User: The target is antitoxin HicB from Companilactobacillus.

Target sequence: MKNGILLYPVIISEYNDDGHYYVATSPNIPGMITQGTTLTDTAYWTEDAIATMINGSDYPETVDPSNWKLKDNDKLVYITVDMTRWIKKNTRTVKKTITVPEYISNLAKKNNINVSKVATDALKRALNIDDD

Starting minibinder: SLKEEFKKAKNEEEFIKLVKKFYKKFYEAQKNGKQPEIDEEDVKALAKVGEEIVGHRQFERLLKRILKALQ

The two are predicted to dock like this:
């Protein structure tokens, strides 16, 4: 499971009408909206916003933004998205019921084996996932 | 415009109702074969009020949940 880092064009609009802030949107990621108080902060949160929107579906192709209409207060910003890193950081634990031979179960209990950790590590290896 | 309604929202429940109205306007325009003219003031208000009520980490998850429900 190796995907390179994804790259998406984003429109970051600057406003000063109710304090100083930025709003990020992208026609490449319909419905994605986020906000920040600096350009850097907004770009930082935009990666999380994109990852959230596309997680669980086929990742959109990068769209050529050449025909996007930008206002005077807009900047076109390319945002990198590392979905593998994002998924690792944002995953939750789920229960899975497994069947194992009784003698293995008894030995694991006797030796205080953390079955969930062992199973997780084995799955990561089978999926070629690096936990660094 | 939903700007003034967003400013009055005090909790997540009220905010969710307004986001649904916002996205429904978008889909209604598309249904009629029109490019939706998204009100910039609505987008700004949604972004600011949403961040204040829900915070960055939960904000986008909330938007995704609403978008998915409207399909």
């Amino acid at each position: 499971m190796k995907n390179g880092i994804l790259l998406y064009p984003v429109i970051i609009s600057e406003y000063n009408d109710d304090g100083h802030y930025y709003v990020a949107t992208s026609p490449n990621i319909p419905g994605m909206i986020t906000q920040g108080t600096t350009l850097t902060d907004t770009a930082y949160w935009t990666e999380d916003a994109i990852a959230t929107m596309i997680n669980g579906s086929d990742y959109p192709e990068t769209v050529d933004p050449s025909n996007w209409k930008l206002k005077d207060n807009d900047k076109l910003v390319y945002i990198t998205v590392d979905m593998t890193r994002w998924i690792k950081k944002n995953t939750r634990t789920v229960k899975k019921t497994i069947t194992v031979p009784e003698y293995i179960s008894n030995l694991a209990k006797k030796n205080n084996i953390n079955v969930s950790k062992v199973a997780t590590d084995a799955l990561k290896r089978a999926l070629n996932i690096d936990d660094d | 415009s939903l700007k003034e309604e967003f400013k009055k929202a005090k909790n997540e429940e009220e905010f969710i109702k307004l986001v649904k109205k916002f996205y429904k306007k978008f889909y209604e325009a598309q249904k009629n074969g029109k490019q939706p003219e998204i009100d910039e003031e609505d987008v700004k208000a949604l972004a600011k009020v949403g961040e204040e009520i829900v915070g960055h980490r939960q904000f986008e998850r909330l938007l995704k949940r609403i978008l998915k429900a409207l399909q």

All structures and binding effects here come from a prediction model, not from laboratory measurement.

What does D to E at binder position 42 do?

Advisor: The mutant scores level with the starting design, which remains the reference. Neither acid makes a lasting target contact from this spot in helix 3, so the extra length probably matters little.

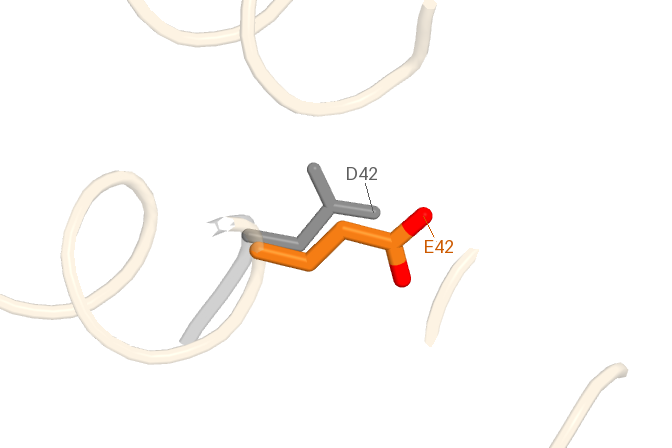
D to E at position 42, with no target residue in range; close-ups show old side chains in gray, new ones in orange and target residues in blue. Here and below, any dashes link polar atoms that lie close in one sampled model; the text follows the consensus of the predictions, so the two can differ.

User: What about F to N at position 59?

Advisor: It underperforms in silico and is dropped. F59, in helix 4, only grazes target I33 and T34, and N59 holds no contact. Binder E60 gains a hydrogen bond to target T34, but binder L67 leaves target G31 and M53. The ring may help position the helix.

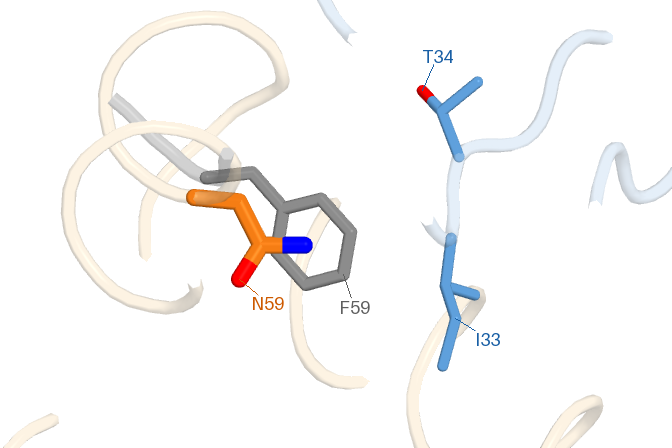
F to N at position 59, beside target I33 and T34.

User: And H to W at position 56?

Advisor: Predicted affinity is lower, so H56 stays. In helix 4, it hydrogen-bonds to the backbone of target Q35 and rests against target W45. Tryptophan gives up both to lie against target T34 and Q35, and binder R61 and L67 also lose contacts. Added bulk seems a poor trade for that bond.

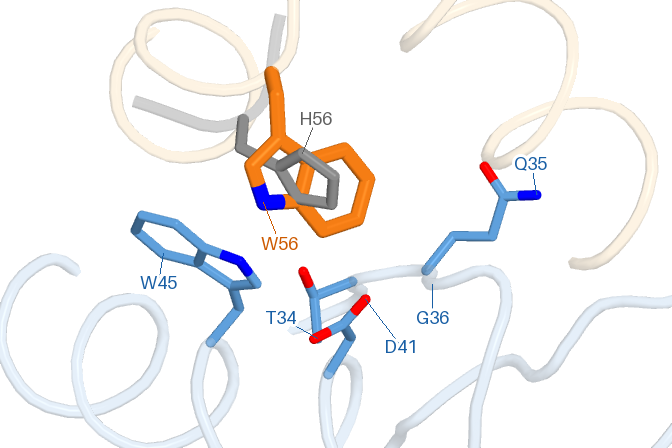
H to W at position 56, near target T34, Q35 and W45.

User: What happens with E to H at position 60, L to Q at 63 and K to Y at 64 together?

Advisor: This helix 4 mutant outperforms in silico and becomes the reference. E60 bonds to the backbone of target I33 and touches target A49, T52 and M53. H60 instead hydrogen-bonds to target T34, D48 and the A49 backbone, nestling against W45 and T52. A ring that can donate and accept hydrogen bonds plausibly suits this partly acidic patch.

Q63 takes over the bond to target I33, giving up leucine's contact with target M53. Y64, like the lysine, lies against target T52 and M53 and bonds to the N55 backbone, though it loses the T52 backbone bond. No single substitution can take the credit.

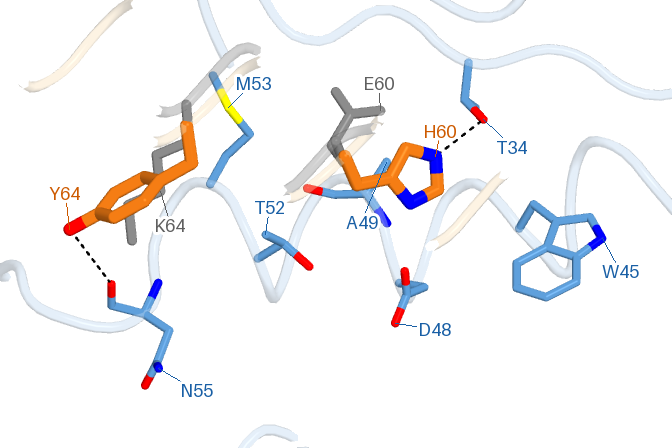
E to H at position 60 and K to Y at 64, with target T34, D48, T52 and M53.

User: How does Y to F at position 23 fare?

Advisor: It scores below the reference and is discarded. Both rings reach from helix 2 to target G31, but only tyrosine has a hydroxyl to bond with its backbone, which likely explains the loss.

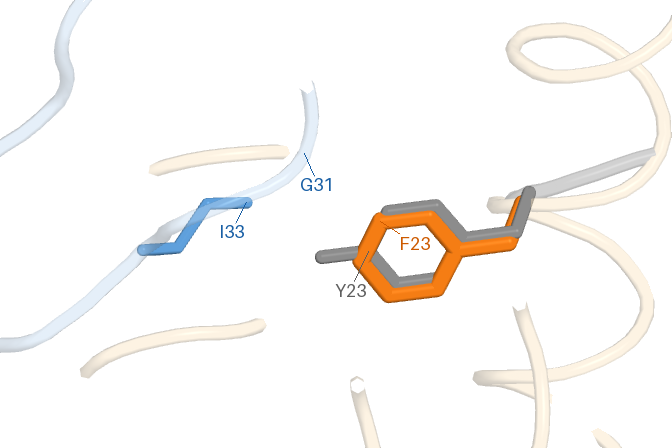
Y to F at position 23, near target G31 and I33.

User: And Y to M at position 27?

Advisor: This is predicted to stabilize the complex, and M27 joins the reference. Neither residue holds a target contact from this helix 2 position, so the contacts leave the gain unexplained.

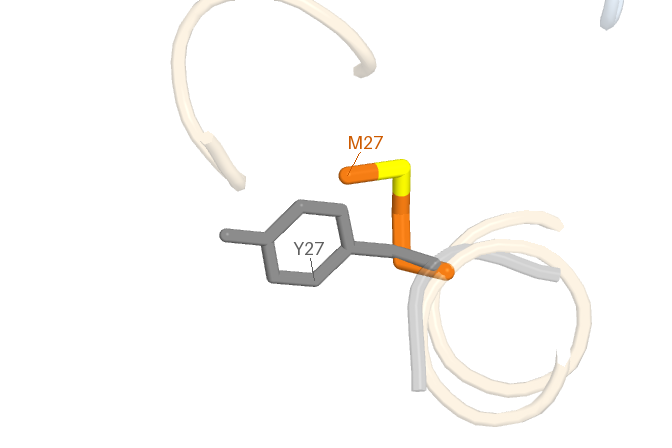
Y to M at position 27, with no target residue in range.

User: With M27 in place, what does Y to F at position 23 do?

Advisor: The mutant scores far below the reference, so Y23 stays. The bond to target G31 disappears again, and a new one from binder R61 to target N90 does not compensate. The hydroxyl appears valuable in both backgrounds.

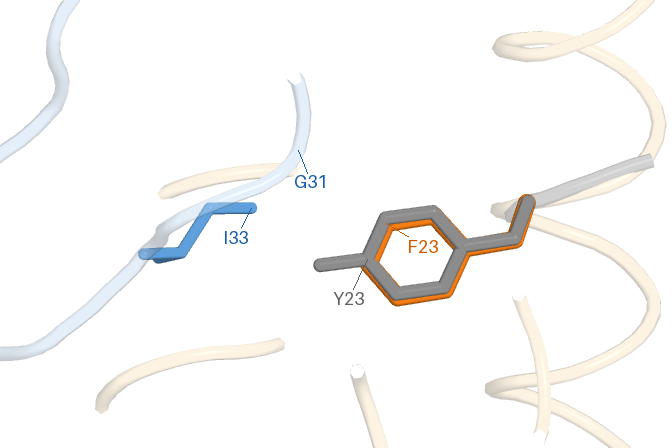
Y to F at position 23, beside target G31 and I33.

User: What about F to V at position 26, E to D at 28 and V to K at 43?

Advisor: Predicted affinity is much lower, and none is kept. F26, in helix 2, covers target P30 and G31, which the shorter valine does not reach. Position 28 stays out of contact. K43, in helix 3, touches target I33 as valine does, but brings a charge to a hydrophobic contact. Either the lost ring or the added charge could be responsible.

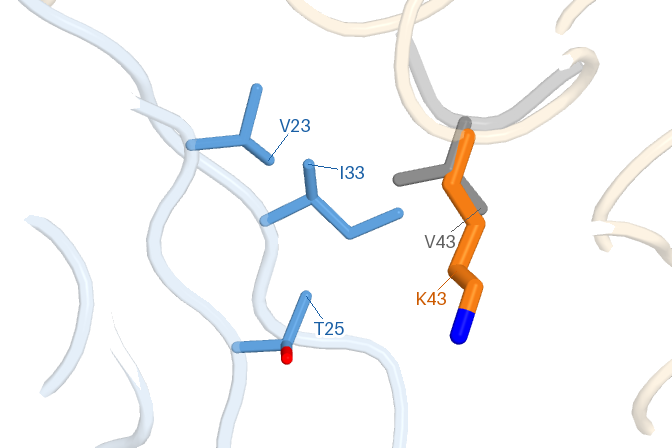
V to K at position 43, near target V23, T25 and I33.

User: And F to I at position 26, H to Y at 56 and R to H at 61?

Advisor: By the model, this mutant is far less likely to bind, and the reference stands. I26 keeps target P30 but loses G31. Y56 touches target Q35 and W45 without histidine's hydrogen bonds to Q35, echoing the tryptophan mutant. Position 61 only brushes target T52 and N90 either way, while binder R57 loses its salt bridge to target D48. The individual effects cannot be separated.

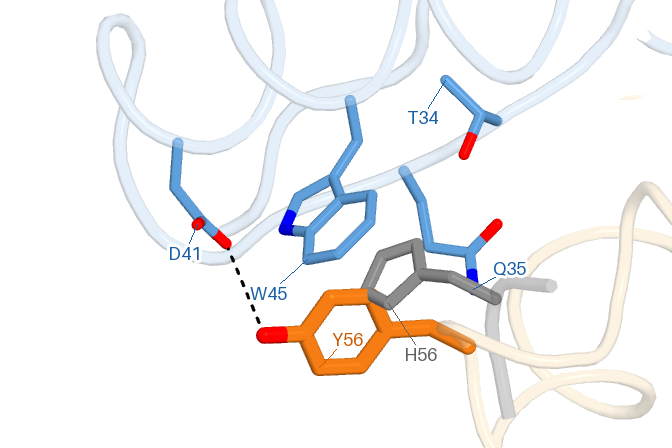
H to Y at position 56, near target T34, Q35 and W45.

User: What does E to N at position 51 do?

Advisor: Predicted affinity is essentially unchanged, so the reference keeps E51. Both side chains rest against target Q35 from helix 3, suggesting the charge is dispensable.

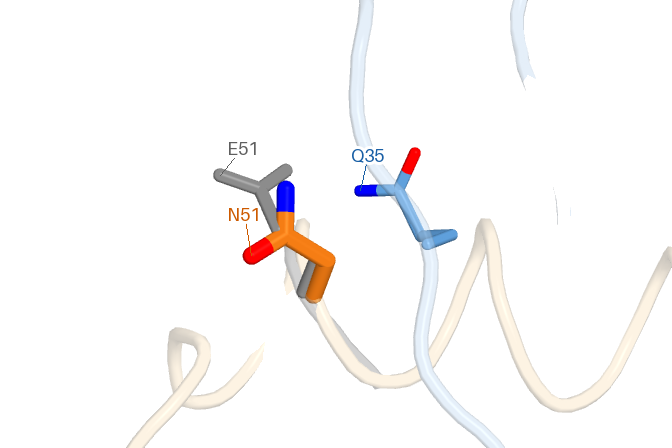
E to N at position 51, beside target Q35.

User: And I to A at position 16?

Advisor: It scores about even with the reference and is not adopted. This helix 2 position has no persistent target contact before or after, so trimming it removes nothing evident from the interface.

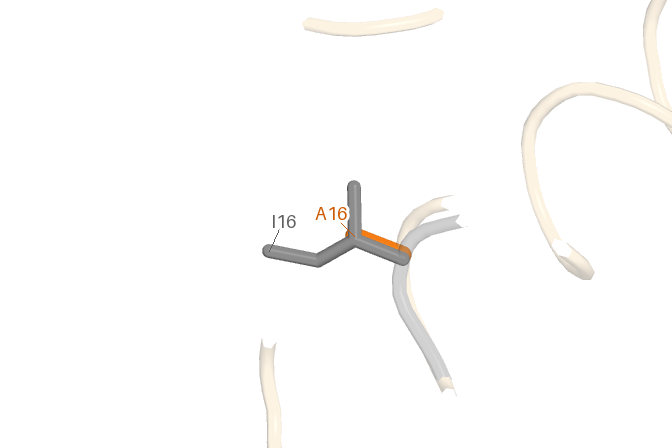
I to A at position 16, with no target residue in range.

User: What about H to Y at position 60?

Advisor: It is predicted to destabilize the complex greatly, so H60 stays. Tyrosine touches the same target residues and still bonds to T34, but loses the hydrogen bonds to D48 and the A49 backbone. Binder H56, R57 and Y64 each lose a contact too. The larger ring probably unsettles its neighbors while missing histidine's polar partners.

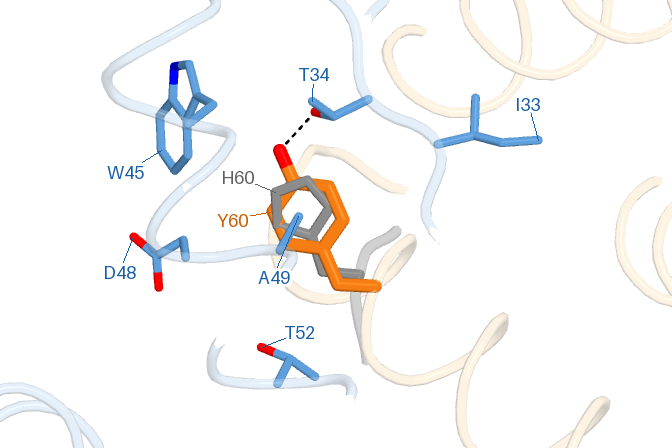
H to Y at position 60, among target T34, W45, D48 and A49.

User: How does K to E at position 48 fare?

Advisor: It underperforms severely in silico and is rejected. K48, in helix 3, forms a salt bridge and a backbone hydrogen bond with target D18 and leans on target Y21. The model cannot place the mutant reliably, so its contacts are unknown, but repulsion between glutamate and D18 is a reasonable inference.

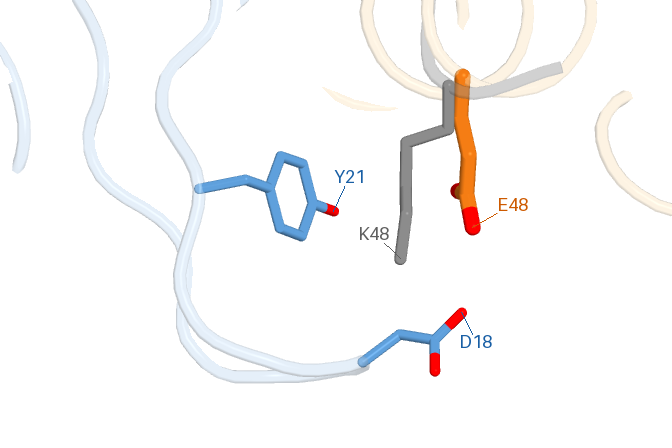
K to E at position 48, overlaid on the reference pose near target D18 and Y21.

User: And E to D at position 51?

Advisor: The predicted stability of the complex is about the same, and the reference stays. Aspartate keeps the contact with target Q35 and adds a hydrogen bond to it, with no apparent benefit.

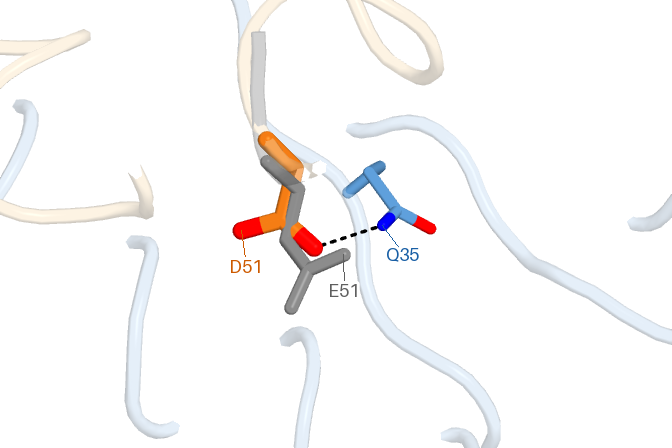
E to D at position 51, beside target Q35.

User: What happens with F to M at position 26, E to L at 40 and Q to E at 63?

Advisor: The mutant scores far below the reference and is set aside. M26 keeps target G31 but loses P30. E40, in helix 3, hydrogen-bonds to target Y15 and pairs with target K71, whereas leucine only skims them. E63 preserves glutamine's contacts with target I33 but adds a charge. Any of these could contribute.

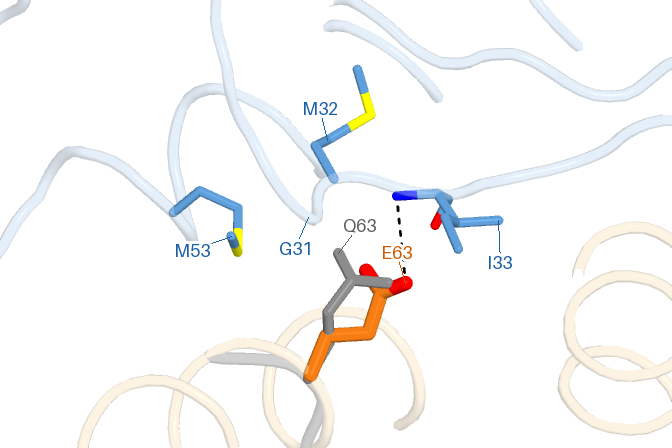
Q to E at position 63, near target G31, M32, I33 and M53.

User: And F to Y at position 22, Y to F at 23 and E to L at 40?

Advisor: Predicted affinity falls sharply, and none is carried forward. Y22, in helix 2, lies against target I33 just as phenylalanine does. F23 forfeits the bond to target G31, and L40 the polar links to target Y15 and K71. Since F23 alone scores far lower, this says little about the other substitutions.

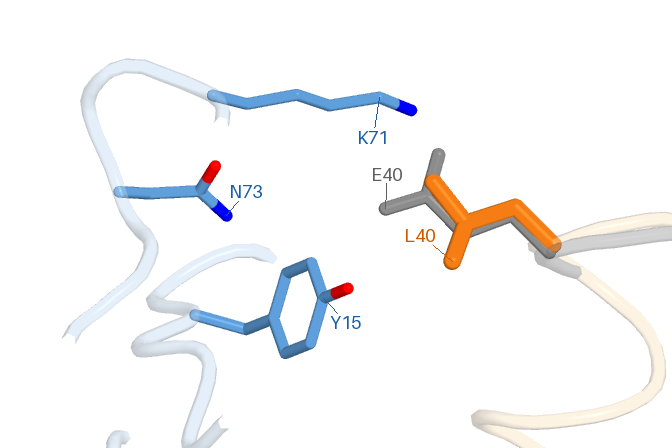
E to L at position 40, near target Y15 and K71.

User: What about E to P at position 51?

Advisor: This mutant is more likely to bind, by the model, and becomes the reference. Proline has less contact with target Q35 than glutamate does. Binder R61 gains contact with target T52 and a hydrogen bond to N90, while binder A47 leaves target Q35 and binder Y64 leaves T52. Since asparagine and aspartate make little difference here, proline may act by reshaping the backbone, though the contacts do not establish that.

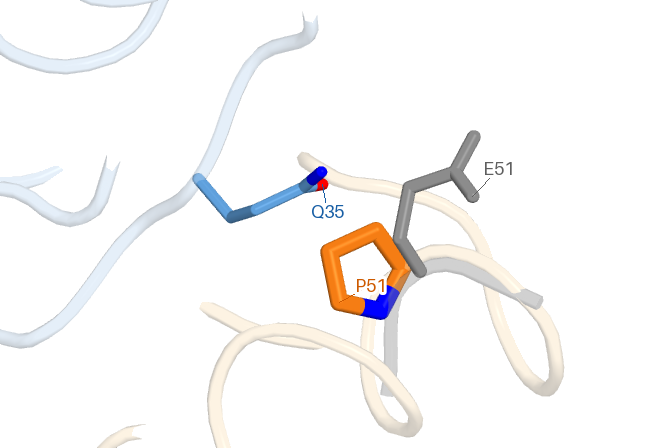
E to P at position 51, beside target Q35.

User: Which design is best overall, and what does this target want?

Advisor: The best carries M27, P51, H60, Q63 and Y64. It scores far above the start and has a confidently predicted interface.

Final sequence: SLKEEFKKAKNEEEFIKLVKKFYKKFMEAQKNGKQPEIDEEDVKALAKVGPEIVGHRQFHRLQYRILKALQ

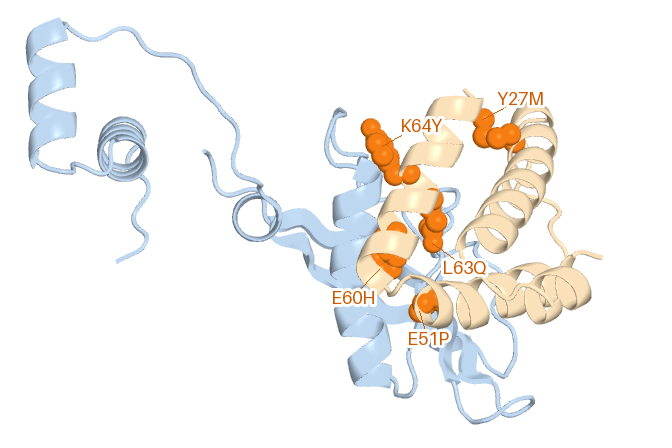
The final complex, with the target pale blue, the binder pale orange and side chains that differ from the start as orange spheres.

In binder helix 4, the predictions favor compact, hydrogen-bonding rings: H60 against target T34, D48 and A49, and H56 at target Q35. Alongside H60, Q63 bonds to the target I33 backbone, while Y64 and L67 cover target M53.

In helix 2, they favor the Y23 hydroxyl at target G31. Binder F26 covers target P30 and G31, and binder F22 and V43 give target I33 hydrophobic partners, though none is tested alone.

In helix 3, they favor complementary charge, most clearly K48 near target D18. Binder K44 likewise pairs with target D17, and binder E40 with target K71. M27 and P51 help for less evident reasons, while positions 16 and 42 tolerate the substitutions tried.

The predictions argue against larger aromatics at 56 and 60, an acid at 48, asparagine at 59 and removing the hydroxyl at 23. Less certainly, they discourage replacing the ring at 26 or the acid at 40.